Pairing a minibinder with a strand of CcmA

A binder that docks against a beta strand faces two chemical tasks at once. Its backbone must meet the strand's hydrogen-bond donors and acceptors in register, and its side chains must fit the surface alongside. The cell shape determination protein CcmA, from Burkholderiales, posed this problem for a 65-residue minibinder. All structures and outcomes described here came from a structural model and remain plausible but untested predictions.

Target sequence: MTVSKHRDHAQLGQNHHRPNRRNPALITGETPVSNHDNHRPPARLVPAEQLNNISSLIAEGAVFEGNFSSREDLGLKIDGVLKGNISFATGGTVHIGPTGLIDSTTIEADHILLEGQVRGTLMARKTLEITGTATLLGDALYDALLDIHPRAKLRGKVEFRGDLELRTAEGTGSR

Starting binder sequence: MKPPPPAKVEKLPNGNLKLTIDDKIVFDFKIINGELQVLFKYDGETYLYVVDEKGKLTVEPLDSQ

This is the structural model for those sequences.
Amino acid sequence: MTVSKHRDHAQLGQNHHRPNRRNPALITGETPVSNHDNHRPPARLVPAEQLNNISSLIAEGAVFEGNFSSREDLGLKIDGVLKGNISFATGGTVHIGPTGLIDSTTIEADHILLEGQVRGTLMARKTLEITGTATLLGDALYDALLDIHPRAKLRGKVEFRGDLELRTAEGTGSR
Amino acid sequence: MKPPPPAKVEKLPNGNLKLTIDDKIVFDFKIINGELQVLFKYDGETYLYVVDEKGKLTVEPLDSQ
Repeated sequence: MTVSKHRDHAQLGQNHHRPNRRNPALITGETPVSNHDNHRPPARLVPAEQLNNISSLIAEGAVFEGNFSSREDLGLKIDGVLKGNISFATGGTVHIGPTGLIDSTTIEADHILLEGQVRGTLMARKTLEITGTATLLGDALYDALLDIHPRAKLRGKVEFRGDLELRTAEGTGSR
Repeated sequence: MKPPPPAKVEKLPNGNLKLTIDDKIVFDFKIINGELQVLFKYDGETYLYVVDEKGKLTVEPLDSQ
């Protein structure tokens, strides 16, 4: 099967004129290079109310080794260094700020917002958001919603853990 | 004046510390550098819990939102 290139055209070839003085060499090819002029900040995938309930566990400059566990739907912000694991059995929001660094085996919660650096496996049951400042060395596992900024630096796998099902070729009533 | 949510720190046999706040948060950890600081919202107030490397716990209310 042969893959055709997209047309390389050139062109609308308009290469004949050039630049003389009154030459309106000001051809419209110099349009502004705006990608989108009606810029709207992207909405945060992790719900704002989850981020507003965050208790700061590890401030910038602090270094800890150990394991956090909770059965409560509360938030945890990491702006310093944690060597160890985070486990919310249910609920929970983990926010790794831009200065945060976690060297872990696993981080598990309903919501994970990664803006800093993590080595290990992220497991997010509801939302996994990885921003443009983030670095992840390891795996990103998600059960529902995922948002990865184009500038994020990831080395490892990204894997949906839910059931995968091809679209039905027949019948729409099976949903 | 409302009392802060109850909390305790235990020194574990392995040298770790264990912080429990209001029976809802459990941290089992060792401090390499710094102090553990937890902001906990309870009944409209925010409290700052601080645990130093020897396991001394202090709690005080904060005025910020």

At the outset, the binder's third strand paired with the target backbone at V63, E65, N67 and S69, while side chains from its third and fourth strands met target L57, F64, F68 and L74. Each step introduced one mutation into the parent sequence, meaning the best design up to that point.

Step 1 made I31L, where the binder's isoleucine rested against target F64. The variant underperformed the parent sequence in silico and was discarded. It could not be placed reliably on the target, so no contacts explained the result, although isoleucine generally suits a strand better than leucine does.

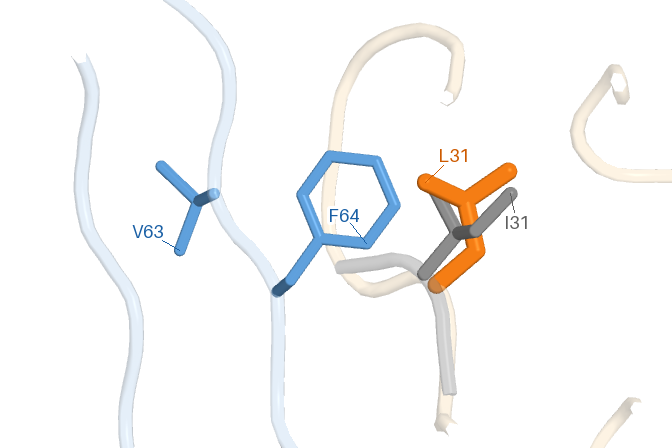
I31L laid onto the earlier pose beside target V63 and F64, with the old side chain gray, the new one orange and target residues blue. Here and below, any dashes link polar atoms that lie close in one sampled model; the description keeps to bonds found in a majority of the models.

Step 2 introduced F40R in the fourth strand, where the phenylalanine only grazed target S55. This design outperformed the parent sequence in silico and replaced it. The arginine formed a salt bridge with target E72, and the pose shifted, pairing the backbone of binder K24 with target R71. Trading an underused ring for a complementary charge probably helped, even though binder D22 now lay near the like-charged E72.

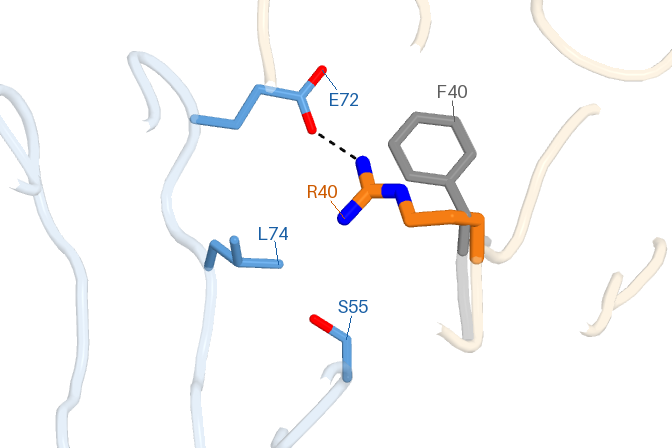
F40R with target S55, E72 and L74, the old binder laid onto the new pose.

In step 3, V38L lengthened a fourth-strand side chain that scarcely reached target S55 and S56. The mutation outperformed its parent in silico and was carried forward with F40R. Leucine settled against target L57, and binder F27 gained contact with target L57 and F64. Better hydrophobic packing appeared to outweigh the losses, which included a backbone hydrogen bond to target S55.

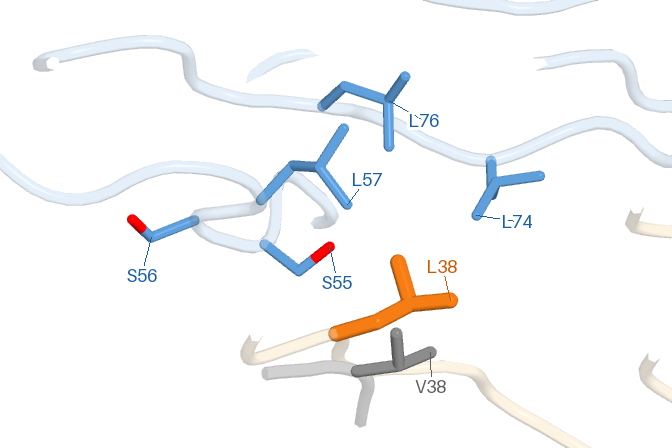
V38L with target S55, S56, L57, L74 and L76.

Step 4 placed E35I in a binder loop, where the glutamate just brushed target F64. In silico it outperformed, making F40R+V38L+E35I the parent sequence. The isoleucine itself only skimmed target L57 and F64, but binder F29 and L36 now reached target F68 as binder I25 left it. Any benefit was probably indirect, through the positioning of neighboring residues.

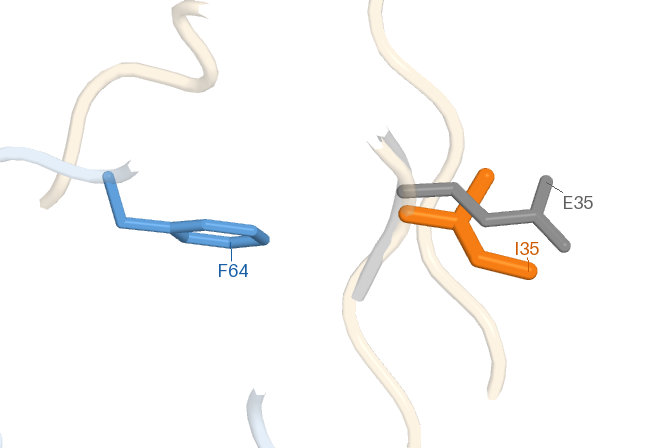
E35I beside target F64.

Step 5 tested D28F at a third-strand position whose backbone paired with target N67. The variant underperformed in silico and was dropped. The pairing survived, but binder F29 and L36 came away from target F68. The bulky ring added no packing of its own and may have unsettled that of its neighbors.

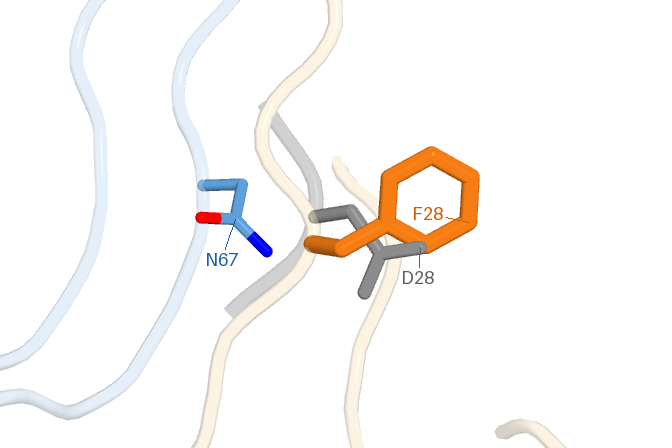
D28F beside target N67.

Step 6 returned to the loop with I35L, replacing an isoleucine that lightly touched target L57 and F64. Leucine underperformed isoleucine in silico and was not kept. It made the same faint contacts, while binder L38 lost target L57. Since the two side chains are isomers, shape seemed to matter here beyond hydrophobicity.

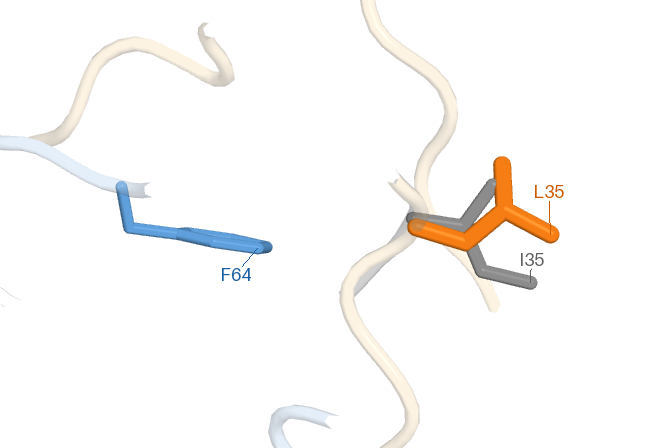
I35L beside target F64.

With F29M, step 7 replaced a third-strand ring that lay against target F64 and F68. The parent sequence stood, as the variant underperformed in silico. Methionine touched a broader stretch of the target, from F64 through F68 as well as L82, but binder L36 lost target F68 and binder L38 lost target L57. A flexible chain may have supported the surrounding cluster less well than a rigid, nonpolar ring.

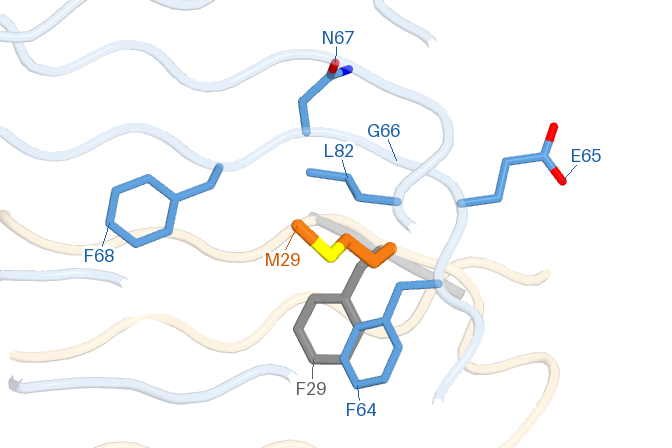
F29M with target F64, E65, G66, N67, F68 and L82.

Step 8 made F27L in the same strand, where the phenylalanine contacted target L57, F68 and S69. It underperformed by a wide margin in silico and was rejected. Leucine retained only F68, from which binder F29 and L36 withdrew. The smaller side chain apparently could not span the space between the target's loop and strand.

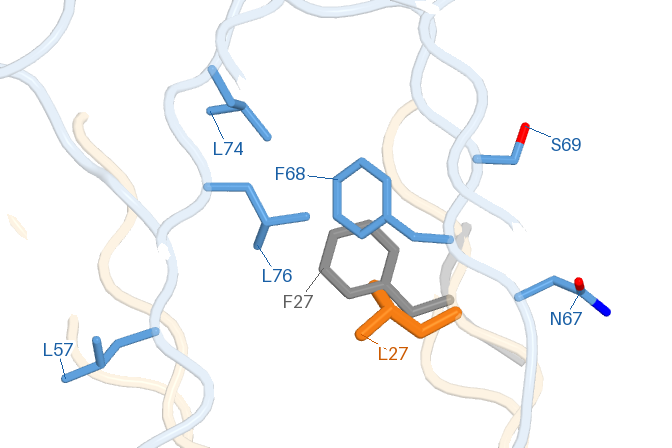
F27L with target L57, N67, F68, S69, L74 and L76.

In step 9, L38F enlarged the binder leucine that leaned on target L57. This variant greatly underperformed in silico, so leucine stayed. The ring reached target S55, L57, F68, L74 and L76, yet binder Q37 lost its backbone hydrogen bond with target L57, and binder F29 and L36 lost target F68. The added bulk probably won its contacts by displacing more useful ones.

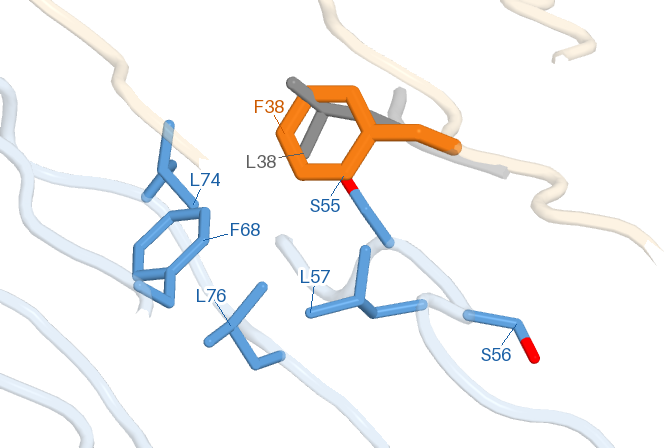
L38F with target S55, S56, L57, F68, L74 and L76.

Step 10, F27Y, added a hydroxyl to the ring seated on target L57, F68 and S69. Tyrosine underperformed in silico and was set aside. It kept F68 and hydrogen-bonded to target S56, but it no longer packed against L57, nor did binder L36 and L38. Satisfying the hydroxyl seemed to draw the binder toward the serines at the cost of hydrophobic contact.

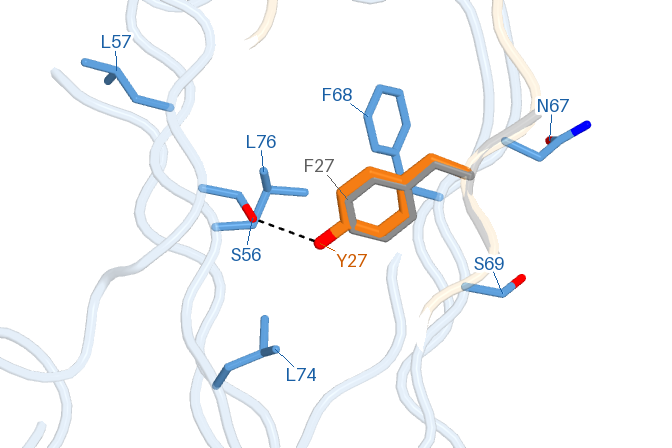
F27Y with target S56, L57, N67, F68, S69, L74 and L76.

Step 11 introduced K24Y early in the third strand, where lysine paired with the backbone of target R71 and lay along target E72. The design underperformed severely in silico and was discarded. Tyrosine kept the pairing and leaned on R71 instead, while binder D23 lost its hydrogen bond to that arginine and binder F29 and L36 left target F68. A large ring here may have disturbed the seating of the whole strand.

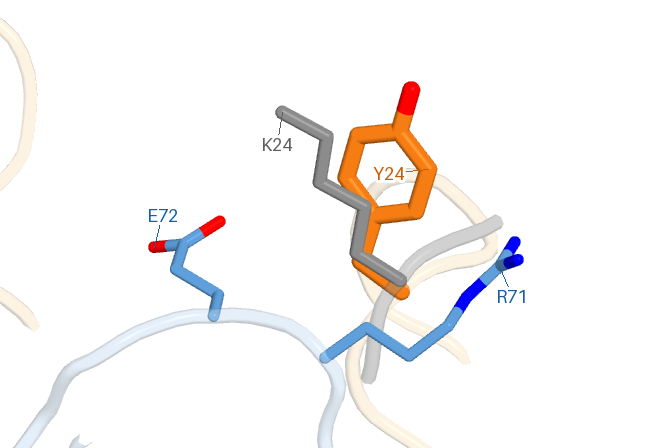
K24Y with target R71 and E72.

In step 12, I35R put a charge in place of the loop isoleucine at the fringe of target L57 and F64. In silico, arginine underperformed heavily, and the parent sequence was retained. Its own contacts remained marginal, but binder L36 and L38 both lost target L57. As with leucine at this position, the effect was probably transmitted through the fourth strand.

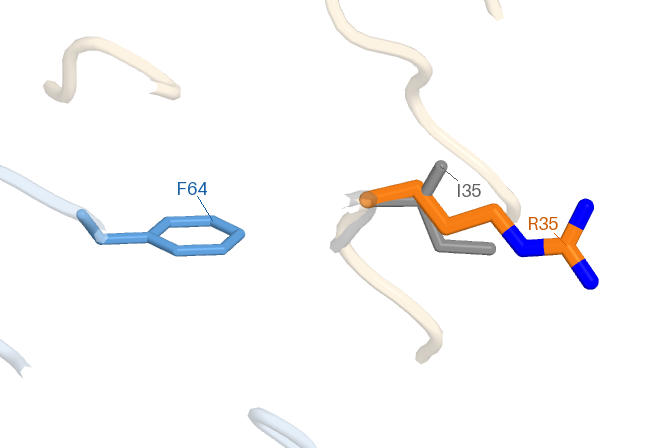
I35R beside target F64.

Step 13 made N33M at the far end of the third strand. The asparagine hydrogen-bonded to the backbone of target G61, and both paired with and rested on target V63. The variant markedly underperformed in silico and was dropped. Methionine preserved the V63 contacts but not the bond to G61, and binder Q37 lost its pairing with target L57. The amide had likely pinned this end of the strand.

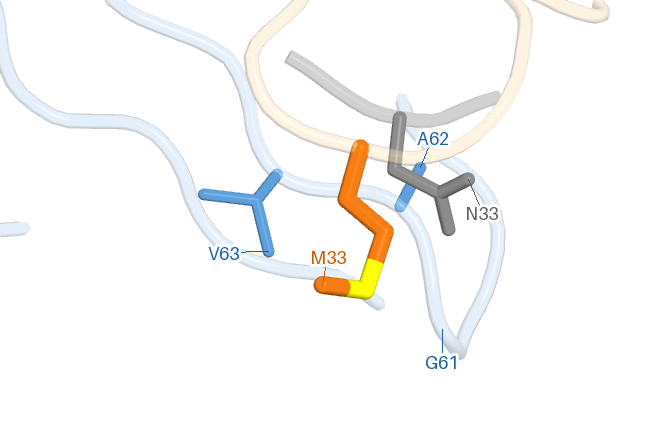
N33M with target G61, A62 and V63.

Step 14 tested I32K, where the isoleucine met target V63 through both backbone and side chain. Lysine underperformed in silico and was not adopted. It kept those contacts and added a salt bridge with target E65, but binder L36 and L38 slipped off target L57. The new ion pair apparently did not repay the lost hydrophobic packing.

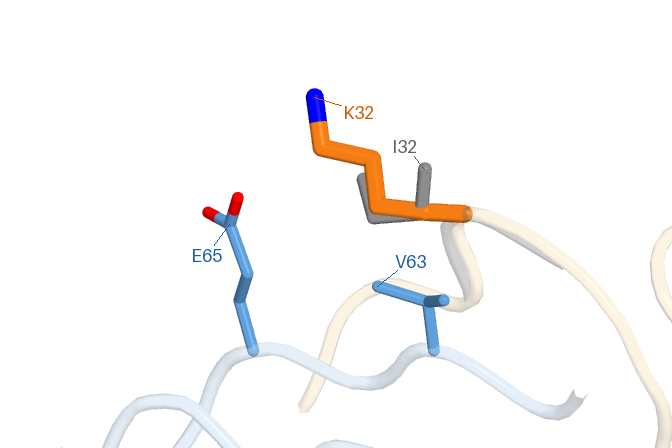
I32K with target V63 and E65.

In step 15, K24P replaced the lysine that paired with target R71 and touched target E72. The result underperformed sharply in silico, leaving the parent sequence in place. Contact with both residues persisted, and binder D23 gained a salt bridge with R71, but binder F29 and L36 again lost target F68. Proline, which restricts the backbone and lacks an amide hydrogen, may have distorted the strand.

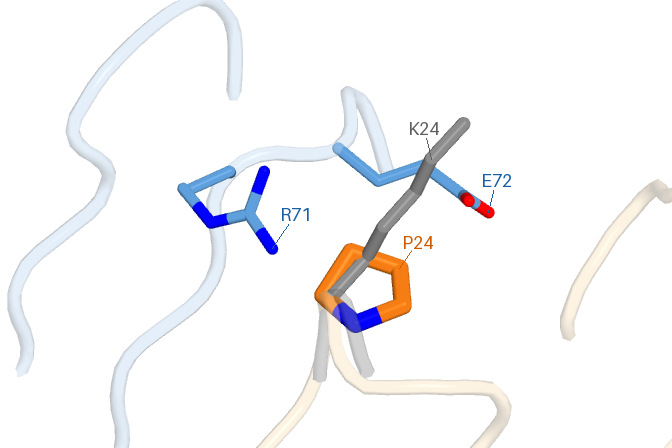
K24P with target R71 and E72.

Step 16, D28A, trimmed the aspartate whose backbone paired with target N67. The variant roughly matched the parent sequence in silico and was not carried forward. The contacts were unchanged. Together with D28F, this suggested that the position worked through its backbone, needing no carboxylate but accepting a large ring poorly.

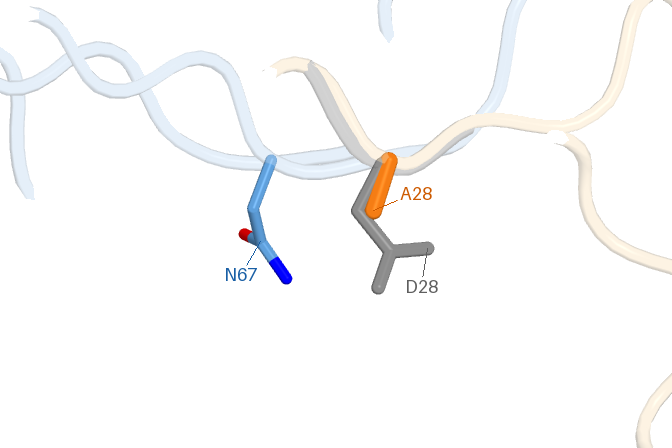
D28A beside target N67.

Step 17 made F29Y, adding a hydroxyl to the ring that contacted target F64 and F68. It underperformed in silico, and phenylalanine remained. Tyrosine held F64 but lost F68, as did binder L36. The polar group was probably difficult to accommodate in this nonpolar cluster.

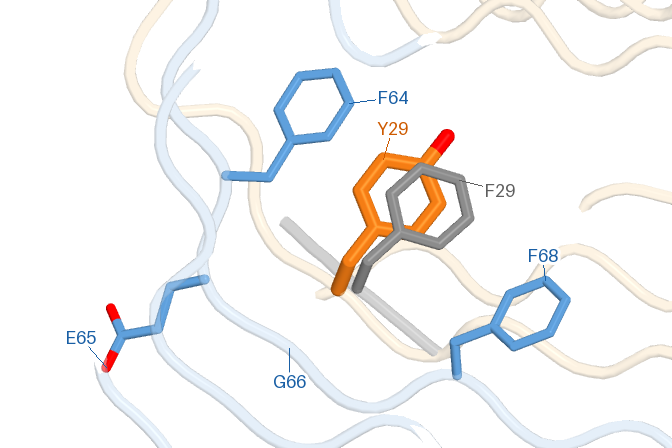
F29Y with target F64, E65, G66 and F68.

In step 18, L36H changed a fourth-strand leucine nestled among target L57, F64 and F68. Histidine underperformed by a large margin in silico and was rejected. Of those partners it kept only F64. A flat, polar imidazole was presumably a poor substitute for an aliphatic side chain in the middle of the hydrophobic patch.

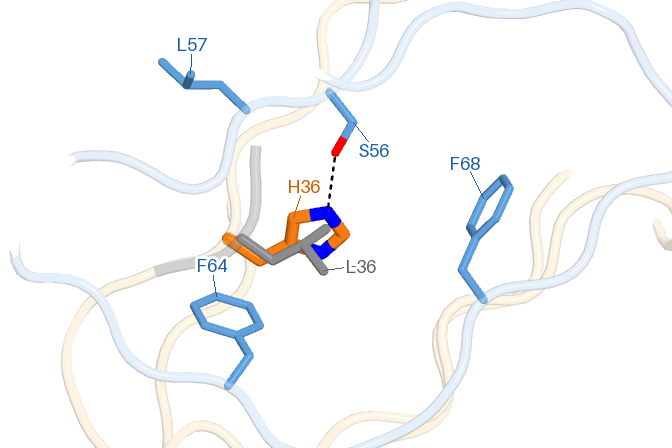
L36H with target S56, L57, F64 and F68.

Step 19 introduced K24Q, removing the charge from the residue that paired with target R71 and lay against target E72. In silico the two designs were about level, and the parent sequence was kept. Glutamine preserved the backbone bond without packing against E72, and binder L38 gained target L74. The earlier results with tyrosine and proline therefore seemed to reflect their shapes more than the missing charge.

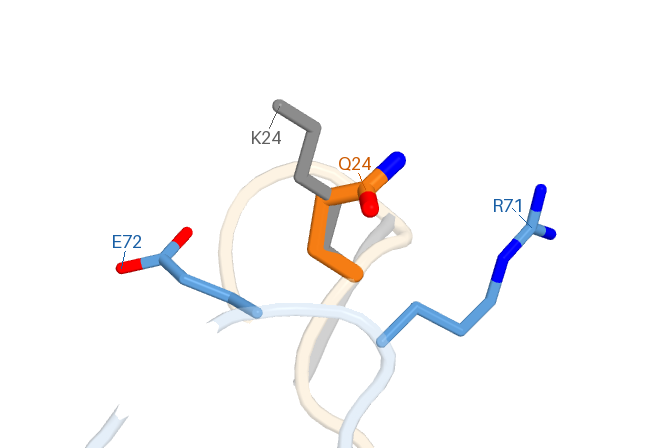
K24Q with target R71 and E72.

The best design overall was F40R+V38L+E35I, which far outperformed the starting binder in silico and had a confidently predicted interface.

Final binder sequence: MKPPPPAKVEKLPNGNLKLTIDDKIVFDFKIINGILQLLRKYDGETYLYVVDEKGKLTVEPLDSQ

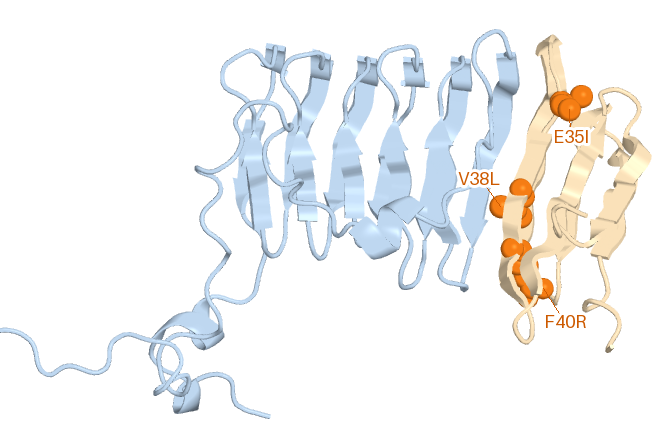
The final complex, with the target pale blue, the binder pale orange and the side chains changed by F40R+V38L+E35I shown as orange spheres.

The predictions favored a binder whose third strand paired with the target backbone from V63 to R71, with an asparagine at binder position 33 reaching target G61. Beside that pairing, the hydrophobic patch of target L57, F64 and F68 was best covered by phenylalanines at binder positions 27 and 29 and leucines at 36 and 38. Isoleucine was preferred at binder positions 31, 32 and 35, and arginine at 40 supplied a charge opposite target E72. Binder position 24 accepted a flexible polar residue, lysine or glutamine, and position 28 a small one, aspartate or alanine.

The predictions disfavored polar groups within the hydrophobic patch, aliphatic replacements for the binder's two central rings, aromatic bulk at binder positions 24, 28 and 38, proline at 24, methionine at 33 and charge at 35. A new hydrogen bond, salt bridge or broader contact did not improve predicted binding when it came at the expense of the packing of binder F29, L36 and L38 against target L57 and F68.